The starting design was a 72-residue minibinder modelled against a META domain-containing protein from Fusobacterium. All structures and binding effects described here were computed, and experiments might show otherwise.

Target: MKKTAILLGMVFFMFGCSSLKSNSGEMKKEESISSLYSKEYTLENSDITINFEKDRLYGFSGVNRYMGNYTVDKDNIKIENLGSTMMLGESQKMEEETKYLKDLSEVNKFIIEGNKLILTDGKVTLKFQNLAER

Starting design: DSPYRVEVEDLGNGRYRPRAYDDEGNEDPVFFVFFNGEIIPVEVSKEEIKNMSRREIQDLVMERAMEKLEQQ

Predicted complex (target, then binder):
């Protein structure tokens, strides 16, 4: 009936954005993780996505939906507690999904450049783009 | 005691394929979530997902799995 989205609808997005920090001192942010909130980033040449919220991330990993937690210190990021649905899909997509989730769990740095997001561990680099924002 | 039996196939490379079966050996429409080393079965009714896209089903399944984890 409506149990709803109370959990989410009221939880925060309405109150979370009340005037707390937009006062003076708002600056052009360039590498703050919070600039990613409420935007969907798509991995280049793929349909894999990642979305950031304050302490959580989620997306589509090629076959399934996934979620996880993260913490940030400067340009460092640690992604943990990844979970996903376990539906089957096309074999190549499932292989891409497995590689993506493994790589995602191992990244340790993030770089934000305009509408682009880069997650990397120095060996693997995941390049995302927010296609709705140019 | 559960209405289905779950079998899990190890596909290699950290991937698993869980399947649920009824007492007659037919595959049951139960969905699964993997989280922190645990496979969480999620029941949905055919009617509630009848008109959902695959992504909508996955979102529902994830939400219910998280609710089950919070209940313990």
């Amino acid at each position: 009936m409506k149990k709803t989205a109370i959990l989410l609808g009221m939880v925060f997005f309405m109150f979370g954005c009340s005037s707390l920090k937009s006062n003076s001192g708002e600056m052009k942010k360039e590498e703050s993780i919070s600039s990613l909130y409420s935007k969907e980033y798509t991995l280049e040449n793929s349909d894999i996505t990642i979305n950031f919220e304050k302490d959580r991330l989620y997306g589509f990993s090629g076959v399934n939906r996934y979620m996880g937690n993260y913490t940030v210190d400067k340009d460092n990021i640690k992604i943990e507690n990844l979970g996903s649905t376990m539906m089957l899909g096309e074999s190549q997509k499932m292989e891409e999904e497995t590689k993506y989730l493994k790589d995602l769990s191992e990244v340790n740095k993030f770089i934000i450049e305009g509408n682009k997001l880069i997650l990397t561990d120095g060996k693997v680099t995941l390049k995302f783009q927010n296609l709705a924002e140019r | 005691d559960s209405p289905y039996r779950v079998e899990v196939e190890d596909l290699g490379n950290g991937r698993y394929r869980p399947r649920a079966y009824d007492d007659e050996g037919n595959e049951d429409p139960v969905f699964f979530v993997f989280f922190n080393g645990e496979i969480i079965p999620v029941e949905v009714s055919k009617e509630e997902i009848k008109n959902m896209s695959r992504r909508e089903i996955q979102d529902l399944v994830m939400e219910r799995a998280m609710e089950k984890l919070e209940q313990q």

The binder's third strand paired with the target, Phe32 and Phe34 forming backbone hydrogen bonds to target Met86 and Ser84. Its second strand reached target Met86, Leu88 and Met94, while its second helix lay across target residues Val63 to Met67 and Ser84 to Leu88. Each mutant was built on and compared with the reference, the best design up to that point.

D59G removed an aspartate in the binder's second helix that formed a salt bridge with target Arg65. Relative to the reference, it weakened the predicted association. The mutant could not be placed reliably on the target. Glycine cannot pair with a charge and tends to destabilize helices, and either effect may have mattered.

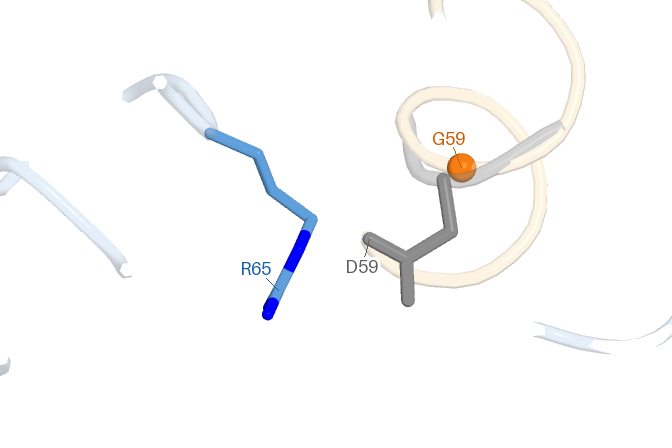
D59G near target Arg65, with the old side chain gray, the new one orange and target residues blue, as in all close-ups. Only one of the repeated predictions is pictured each time, with dashes for its possible hydrogen bonds; the text counts only contacts that most of the models share.

F35W+R54F replaced binder Phe35, which lay against target Asn81 and Gly83, and Arg54, which touched target Met87 and hydrogen-bonded to the Leu88 backbone. The reference was predicted to remain the better binder. The mutant's position was uncertain. Phenylalanine cannot make that hydrogen bond, but the effects of the mutations could not be separated.

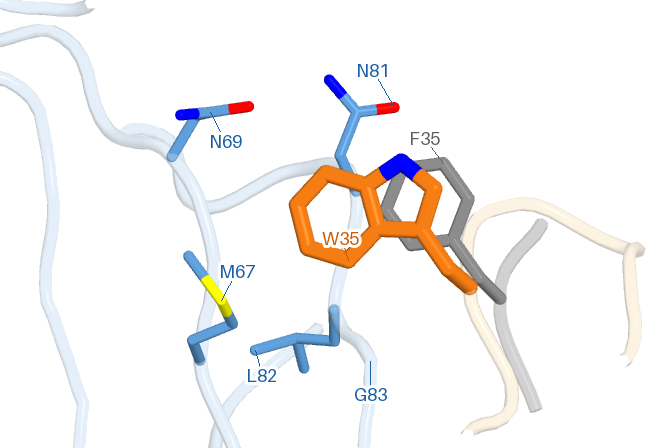
F35W with target Met67, Asn69, Asn81, Leu82 and Gly83.

M62A shortened a methionine in the binder's second helix that rested on target Tyr66, Met67 and Ser84. The complex was likely much looser than with the reference. No dependable binding arrangement emerged, suggesting that a long nonpolar side chain was needed to fill the space between the helix and these target strands.

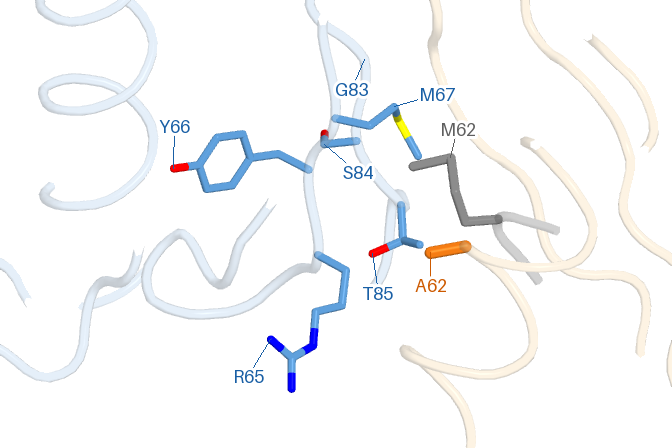
M62A with target Arg65, Tyr66, Met67, Gly83, Ser84 and Thr85.

R54A cut back the binder arginine that engaged target Met87 and the Leu88 backbone. It made predicted binding much weaker, and the binder's placement became unclear. Arginine offers both a hydrocarbon stem and a hydrogen-bonding tip, and this target loop probably used both.

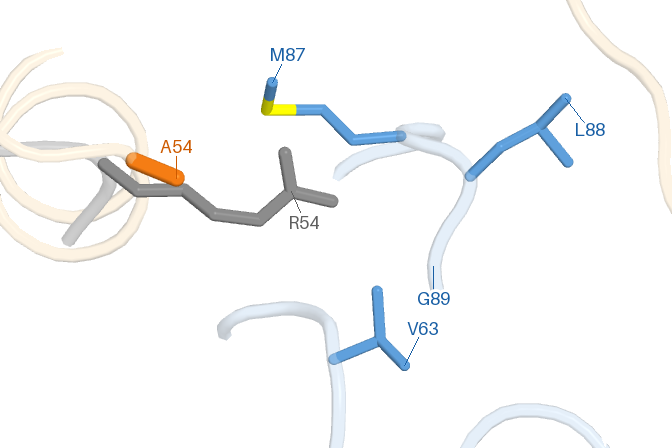
R54A with target Val63, Met87, Leu88 and Gly89.

R17G removed a side chain on the binder's second strand that lay against target Leu88. Predicted affinity held about steady, and the reference was kept. Glycine only grazed Leu88, so the original contact appeared dispensable.

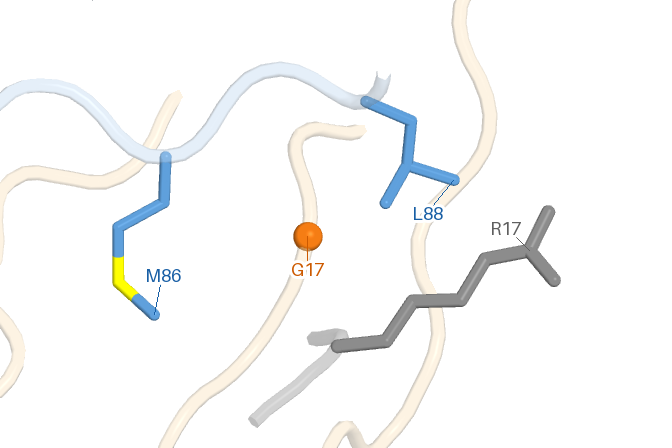
R17G with target Met86 and Leu88.

R15Q changed the binder arginine that touched Met94 in a target helix. For this binder, the mutation was predicted to hinder binding. The model did not settle on a position for the mutant. Glutamine is shorter and uncharged, so reach or positive charge may have been important.

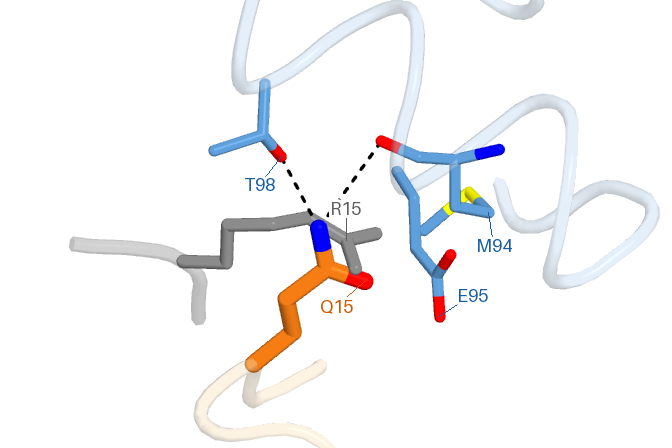
R15Q with target Met94, Glu95 and Thr98.

F31Y added a hydroxyl to the ring on the binder's third strand that contacted target Met87. It greatly strengthened the predicted association, and the mutant became the reference. Tyr31 kept the Met87 contact, and binder Leu11 now reached target Leu88. Aromatic rings suit methionine, and the added nonpolar contact may have helped, but no hydrogen bond to the target explained the hydroxyl's benefit.

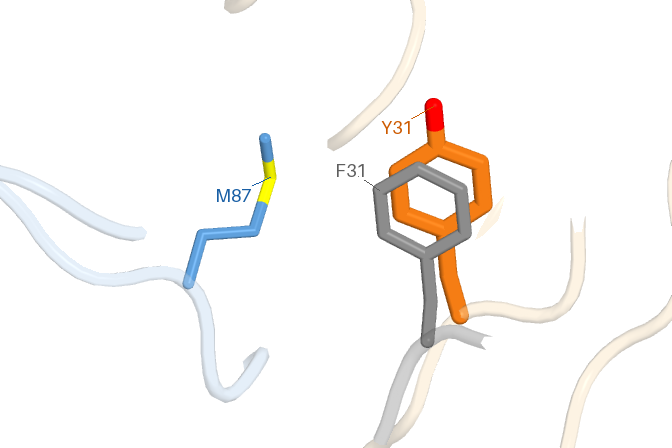
F31Y with target Met87.

R15M put a nonpolar side chain in place of binder Arg15, which lay against target Met94. The reference was expected to be by far the better binder. Met15 touched target Thr98 instead, binder Arg55 moved against target Arg65, and binder Leu11 lost target Leu88. As with glutamine, a neutral side chain seemed unable to stand in for arginine.

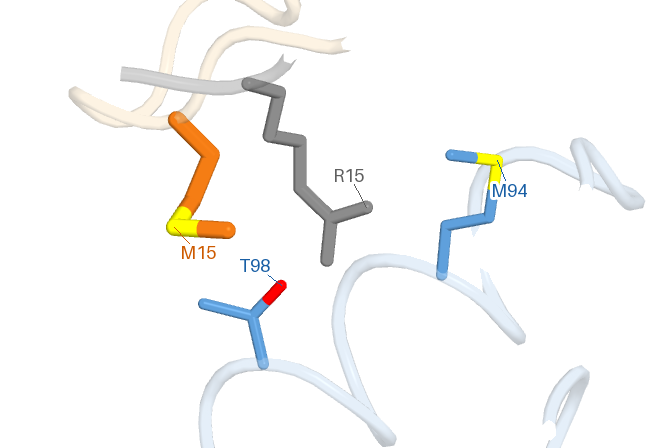
R15M with target Met94 and Thr98.

R55D reversed the charge of a residue in the binder's second helix that only brushed target Arg65. The complex was likely much looser than with the reference. Yet Asp55 formed a salt bridge with Arg65, and binder Gln58 gained hydrogen bonds to target Thr85 and the Arg65 backbone. These favorable-looking contacts did not explain the loss.

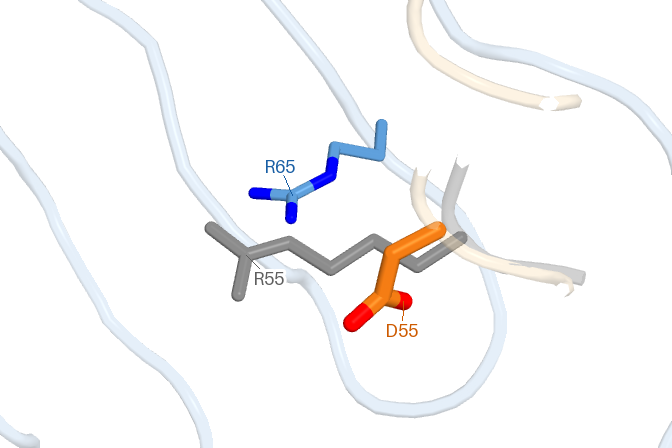
R55D with target Arg65, the old binder overlaid on the new pose.

R15V+F32A+R54W altered binder residues that contacted target Met94, Met86 and the Met87–Leu88 pair, respectively. Together they made predicted binding much weaker. The binder shifted, and Val15 met target Leu101. Ala32 kept its backbone hydrogen bond to Met86 but lost the side-chain contact, while Trp54 touched Met87 and Leu88 and hydrogen-bonded to the target's Val63 backbone. Binder Arg17, Glu27 and Val30 gained contacts and Leu11 lost its own. The rearrangement apparently failed to compensate, though no single mutation could be blamed.

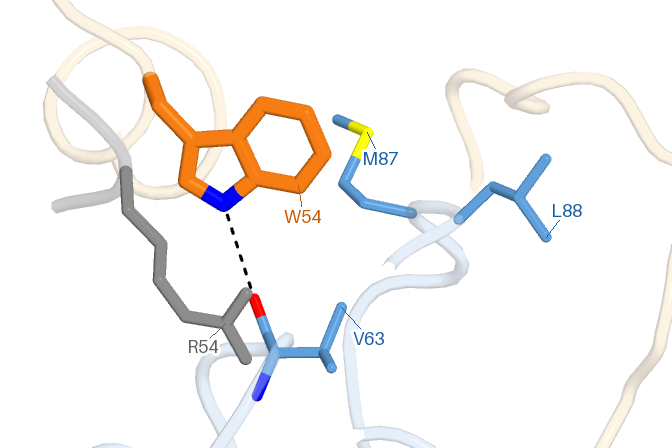
R54W with target Val63, Met87 and Leu88, the old binder overlaid on the new pose.

D1S+D59E changed the binder's first residue, which had no steady target contact, and lengthened the aspartate paired with target Arg65. Predicted affinity rose, and this mutant became the reference. Ser1 still had no steady contact, Glu59 kept the salt bridge, and binder Arg55 came to rest against Arg65. Glutamate's longer reach and greater preference for helices may have helped, although neither mutation was tested alone.

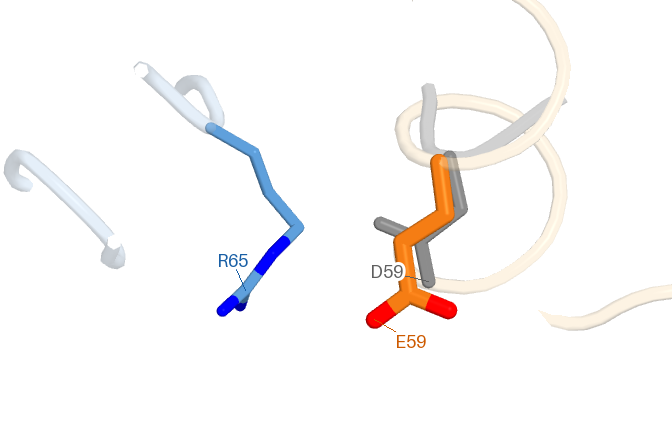
D59E with target Arg65, the old binder overlaid on the new pose.

R17Y+Y31V+F34S replaced binder residues lying against target Leu88, Met87 and Met86, respectively. The combination was predicted to hinder binding. Tyr17 spread across Met86, Leu88 and Met94, Val31 still touched Met87, and Ser34 retained both the Met86 contact and the backbone bond to Ser84. Binder Arg15 also gained a hydrogen bond to target Thr98. Loss of the ring at position 31 was a plausible cause, given that site's sensitivity, but it was not isolated.

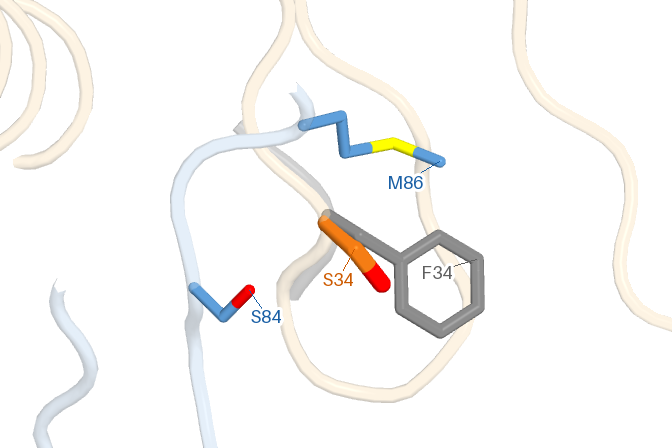
F34S with target Ser84 and Met86.

R15E reversed the charge of binder Arg15, which in this reference lightly touched target Met94, Glu95 and Thr98. It greatly weakened the predicted association. Glu15 instead skimmed target Leu88 and Gly89, and binder Arg17 lost its Leu88 contact. Together with the neutral replacements, this suggested that a positive charge was preferred near the acidic Glu95, although no salt bridge was seen.

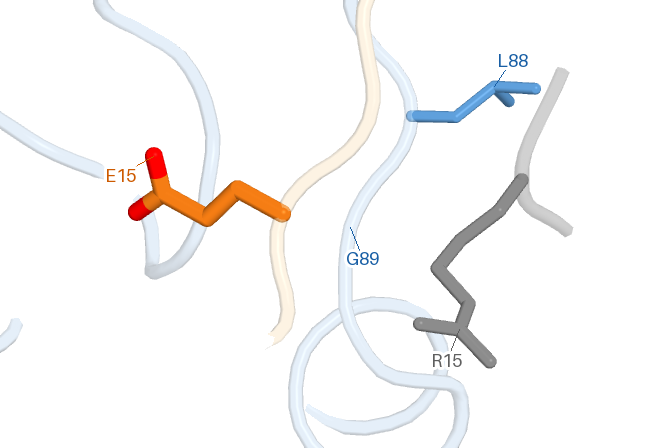
R15E with target Leu88 and Gly89, the old binder overlaid on the new pose.

F34Y+E59L+M62S changed binder Phe34, beside target Ser84 and Met86; Glu59, paired with target Arg65; and Met62, against target Met67 and Ser84. The reference was predicted to outperform this mutant by a wide margin. No trustworthy complex was obtained. Removing the acid and shortening the methionine echoed earlier losses, while the effect of Tyr34 remained unknown.

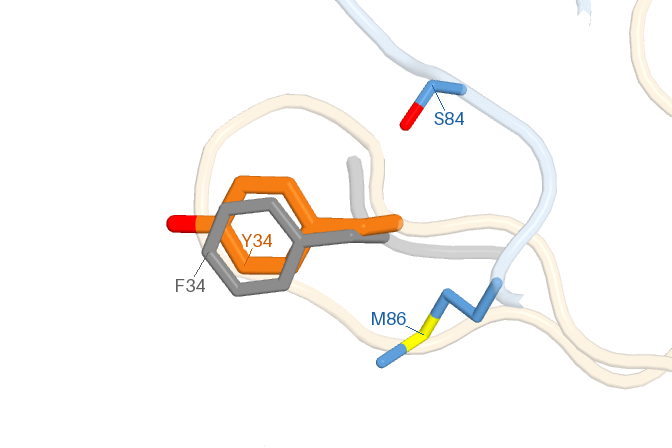
F34Y with target Ser84 and Met86.

Q58A truncated a glutamine in the binder's second helix that hydrogen-bonded to the target's Val63 backbone and touched Asn64, Arg65, Thr85 and Met87. The complex was likely far looser than with the reference. Ala58 reached only Arg65. Binder Arg55 moved from Arg65 to target Phe60, and binder Phe35 and Met62 picked up target Met67 and Arg65, respectively. These gains apparently could not replace a side chain that bridged neighboring stretches of the target.

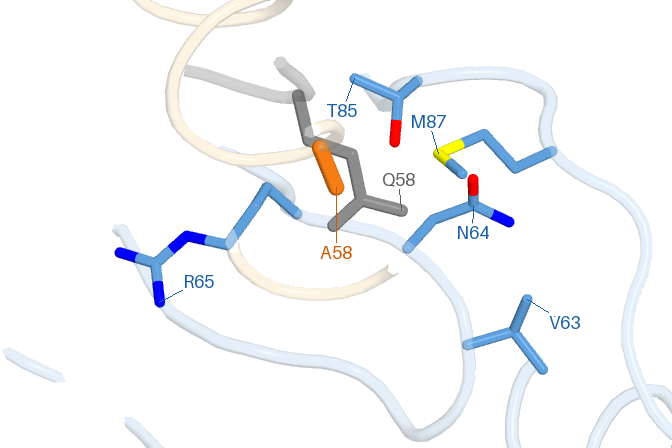
Q58A with target Val63, Asn64, Arg65, Thr85 and Met87.

D28L+F34K+F35Y changed a binder loop residue with no steady target contact, along with Phe34, beside target Ser84 and Met86, and Phe35, against target Asn81 and Gly83. The set made predicted binding stronger and was carried into the reference. Leu28 made no steady contact, and Lys34 and Tyr35 kept their predecessors' partners, so the contacts did not explain the gain. Position 34 probably tolerated lysine because its hydrogen bond came from the backbone and the lysine stem could still lie along Met86.

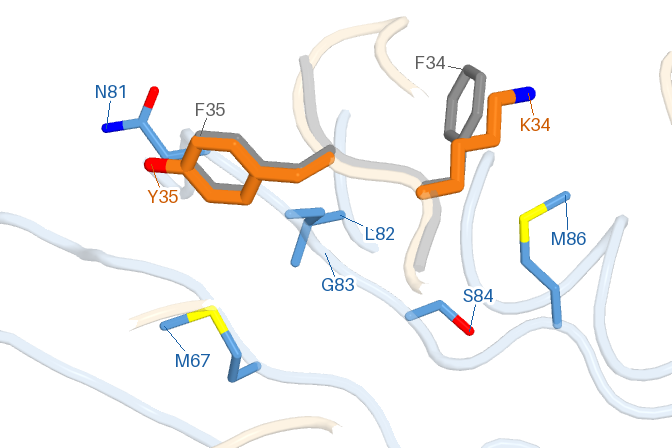
F34K and F35Y with target Met67, Asn81, Leu82, Gly83, Ser84 and Met86.

I39L swapped an isoleucine on the binder's fourth strand, in contact with target Met86, for its isomer. Predicted affinity was essentially unchanged, and the reference was retained. Leu39 kept the contact, suggesting that either nonpolar shape fitted.

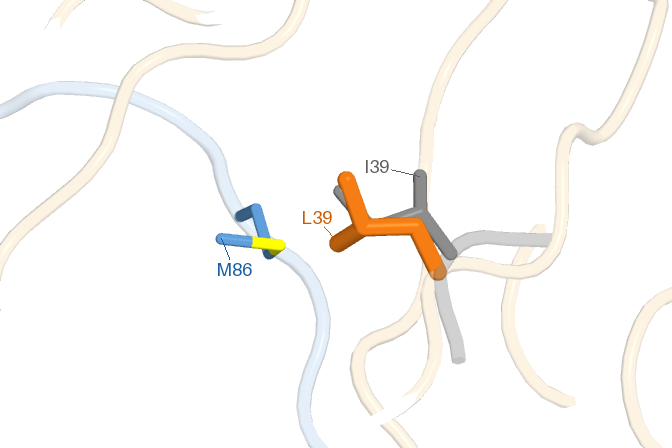
I39L with target Met86.

M66I replaced a methionine in the binder's second helix that met target Met67. This was predicted to hinder binding. Ile66 still touched Met67, so no lost contact accounted for the result. A stiffer side chain, branched near the backbone, may have suited the helix or its partner less well.

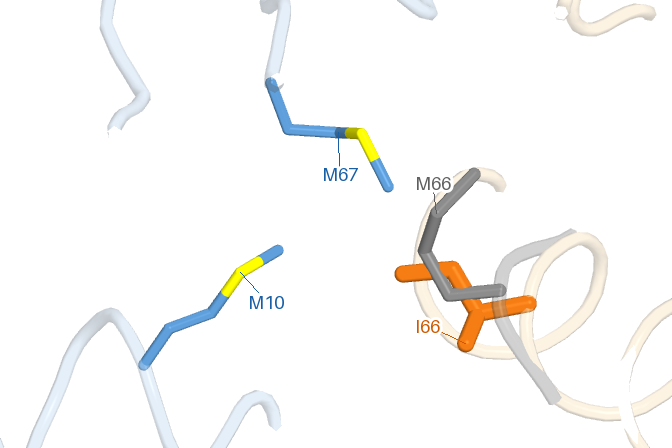
M66I with target Met10 and Met67, the old binder overlaid on the new pose.

P18R+R54Y+M62Y replaced binder Pro18, against target Met86; Arg54, at target Met87 and Leu88; and Met62, against target Tyr66, Met67 and Ser84. Relative to the reference, it greatly weakened the predicted association. Arg18 touched Met86 and Leu88 and hydrogen-bonded to the Met86 backbone. However, Tyr54 kept only Met87, Tyr62 traded Tyr66 for Gly83, and binder Met66 lost target Met67. Disturbing the helix's anchors probably outweighed the new bond, though individual effects were unresolved.

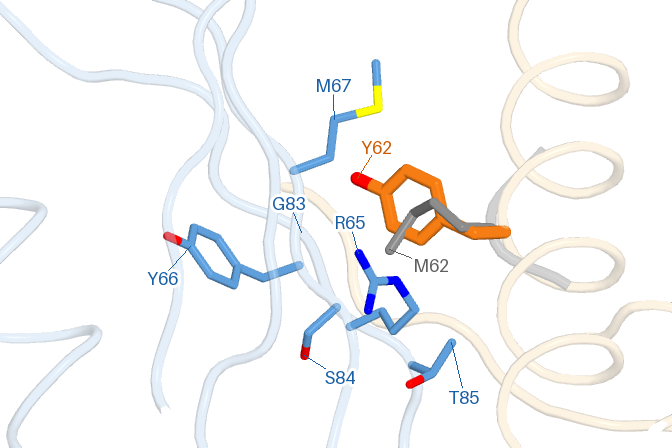
M62Y with target Arg65, Tyr66, Met67, Gly83, Ser84 and Thr85.

The best design overall carried D1S+D28L+F31Y+F34K+F35Y+D59E. It was predicted to bind much better than the starting design, and its interface was modelled with confidence.

Final design: SSPYRVEVEDLGNGRYRPRAYDDEGNELPVYFVKYNGEIIPVEVSKEEIKNMSRREIQELVMERAMEKLEQQ

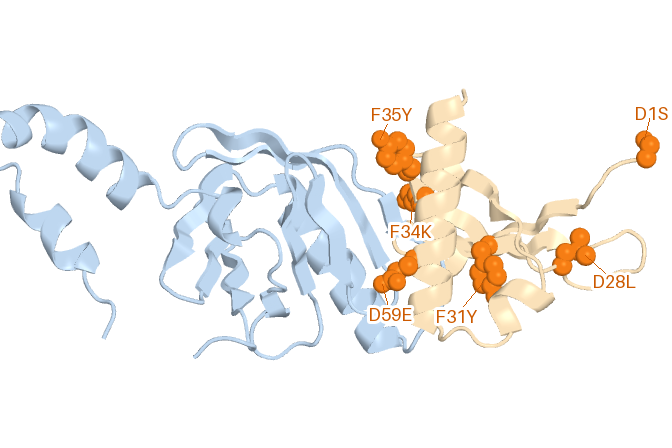
The whole final complex, with the target pale blue, the binder pale orange and side chains that differ from the start shown as orange spheres.

The predictions favored a binder that paired its backbone with target Ser84 and Met86, through positions 34 and 32, and covered the Met86–Leu88 loop with nonpolar surface. Tyrosine at binder position 31, against target Met87, gave the clearest single gain. Along the binder's helix, the models favored arginine at 54 and glutamine at 58 for hydrogen bonds to the target backbone, an acid at 59 for target Arg65, and flexible methionines at 62 and 66 for target Met67 and its surroundings. Arginine was also preferred at binder position 15, near target Met94, Glu95 and Thr98. Positions 17, 34 and 39 allowed some variation.

The predictions argued against shortening binder residues 54, 58, 59 or 62, removing the positive charge at 15, or placing aspartate at 55 or isoleucine at 66. Every combination with an aromatic residue at 54 also fared poorly. A new salt bridge or hydrogen bond was not enough to improve predicted binding, and the favored designs were those that kept the existing anchors intact.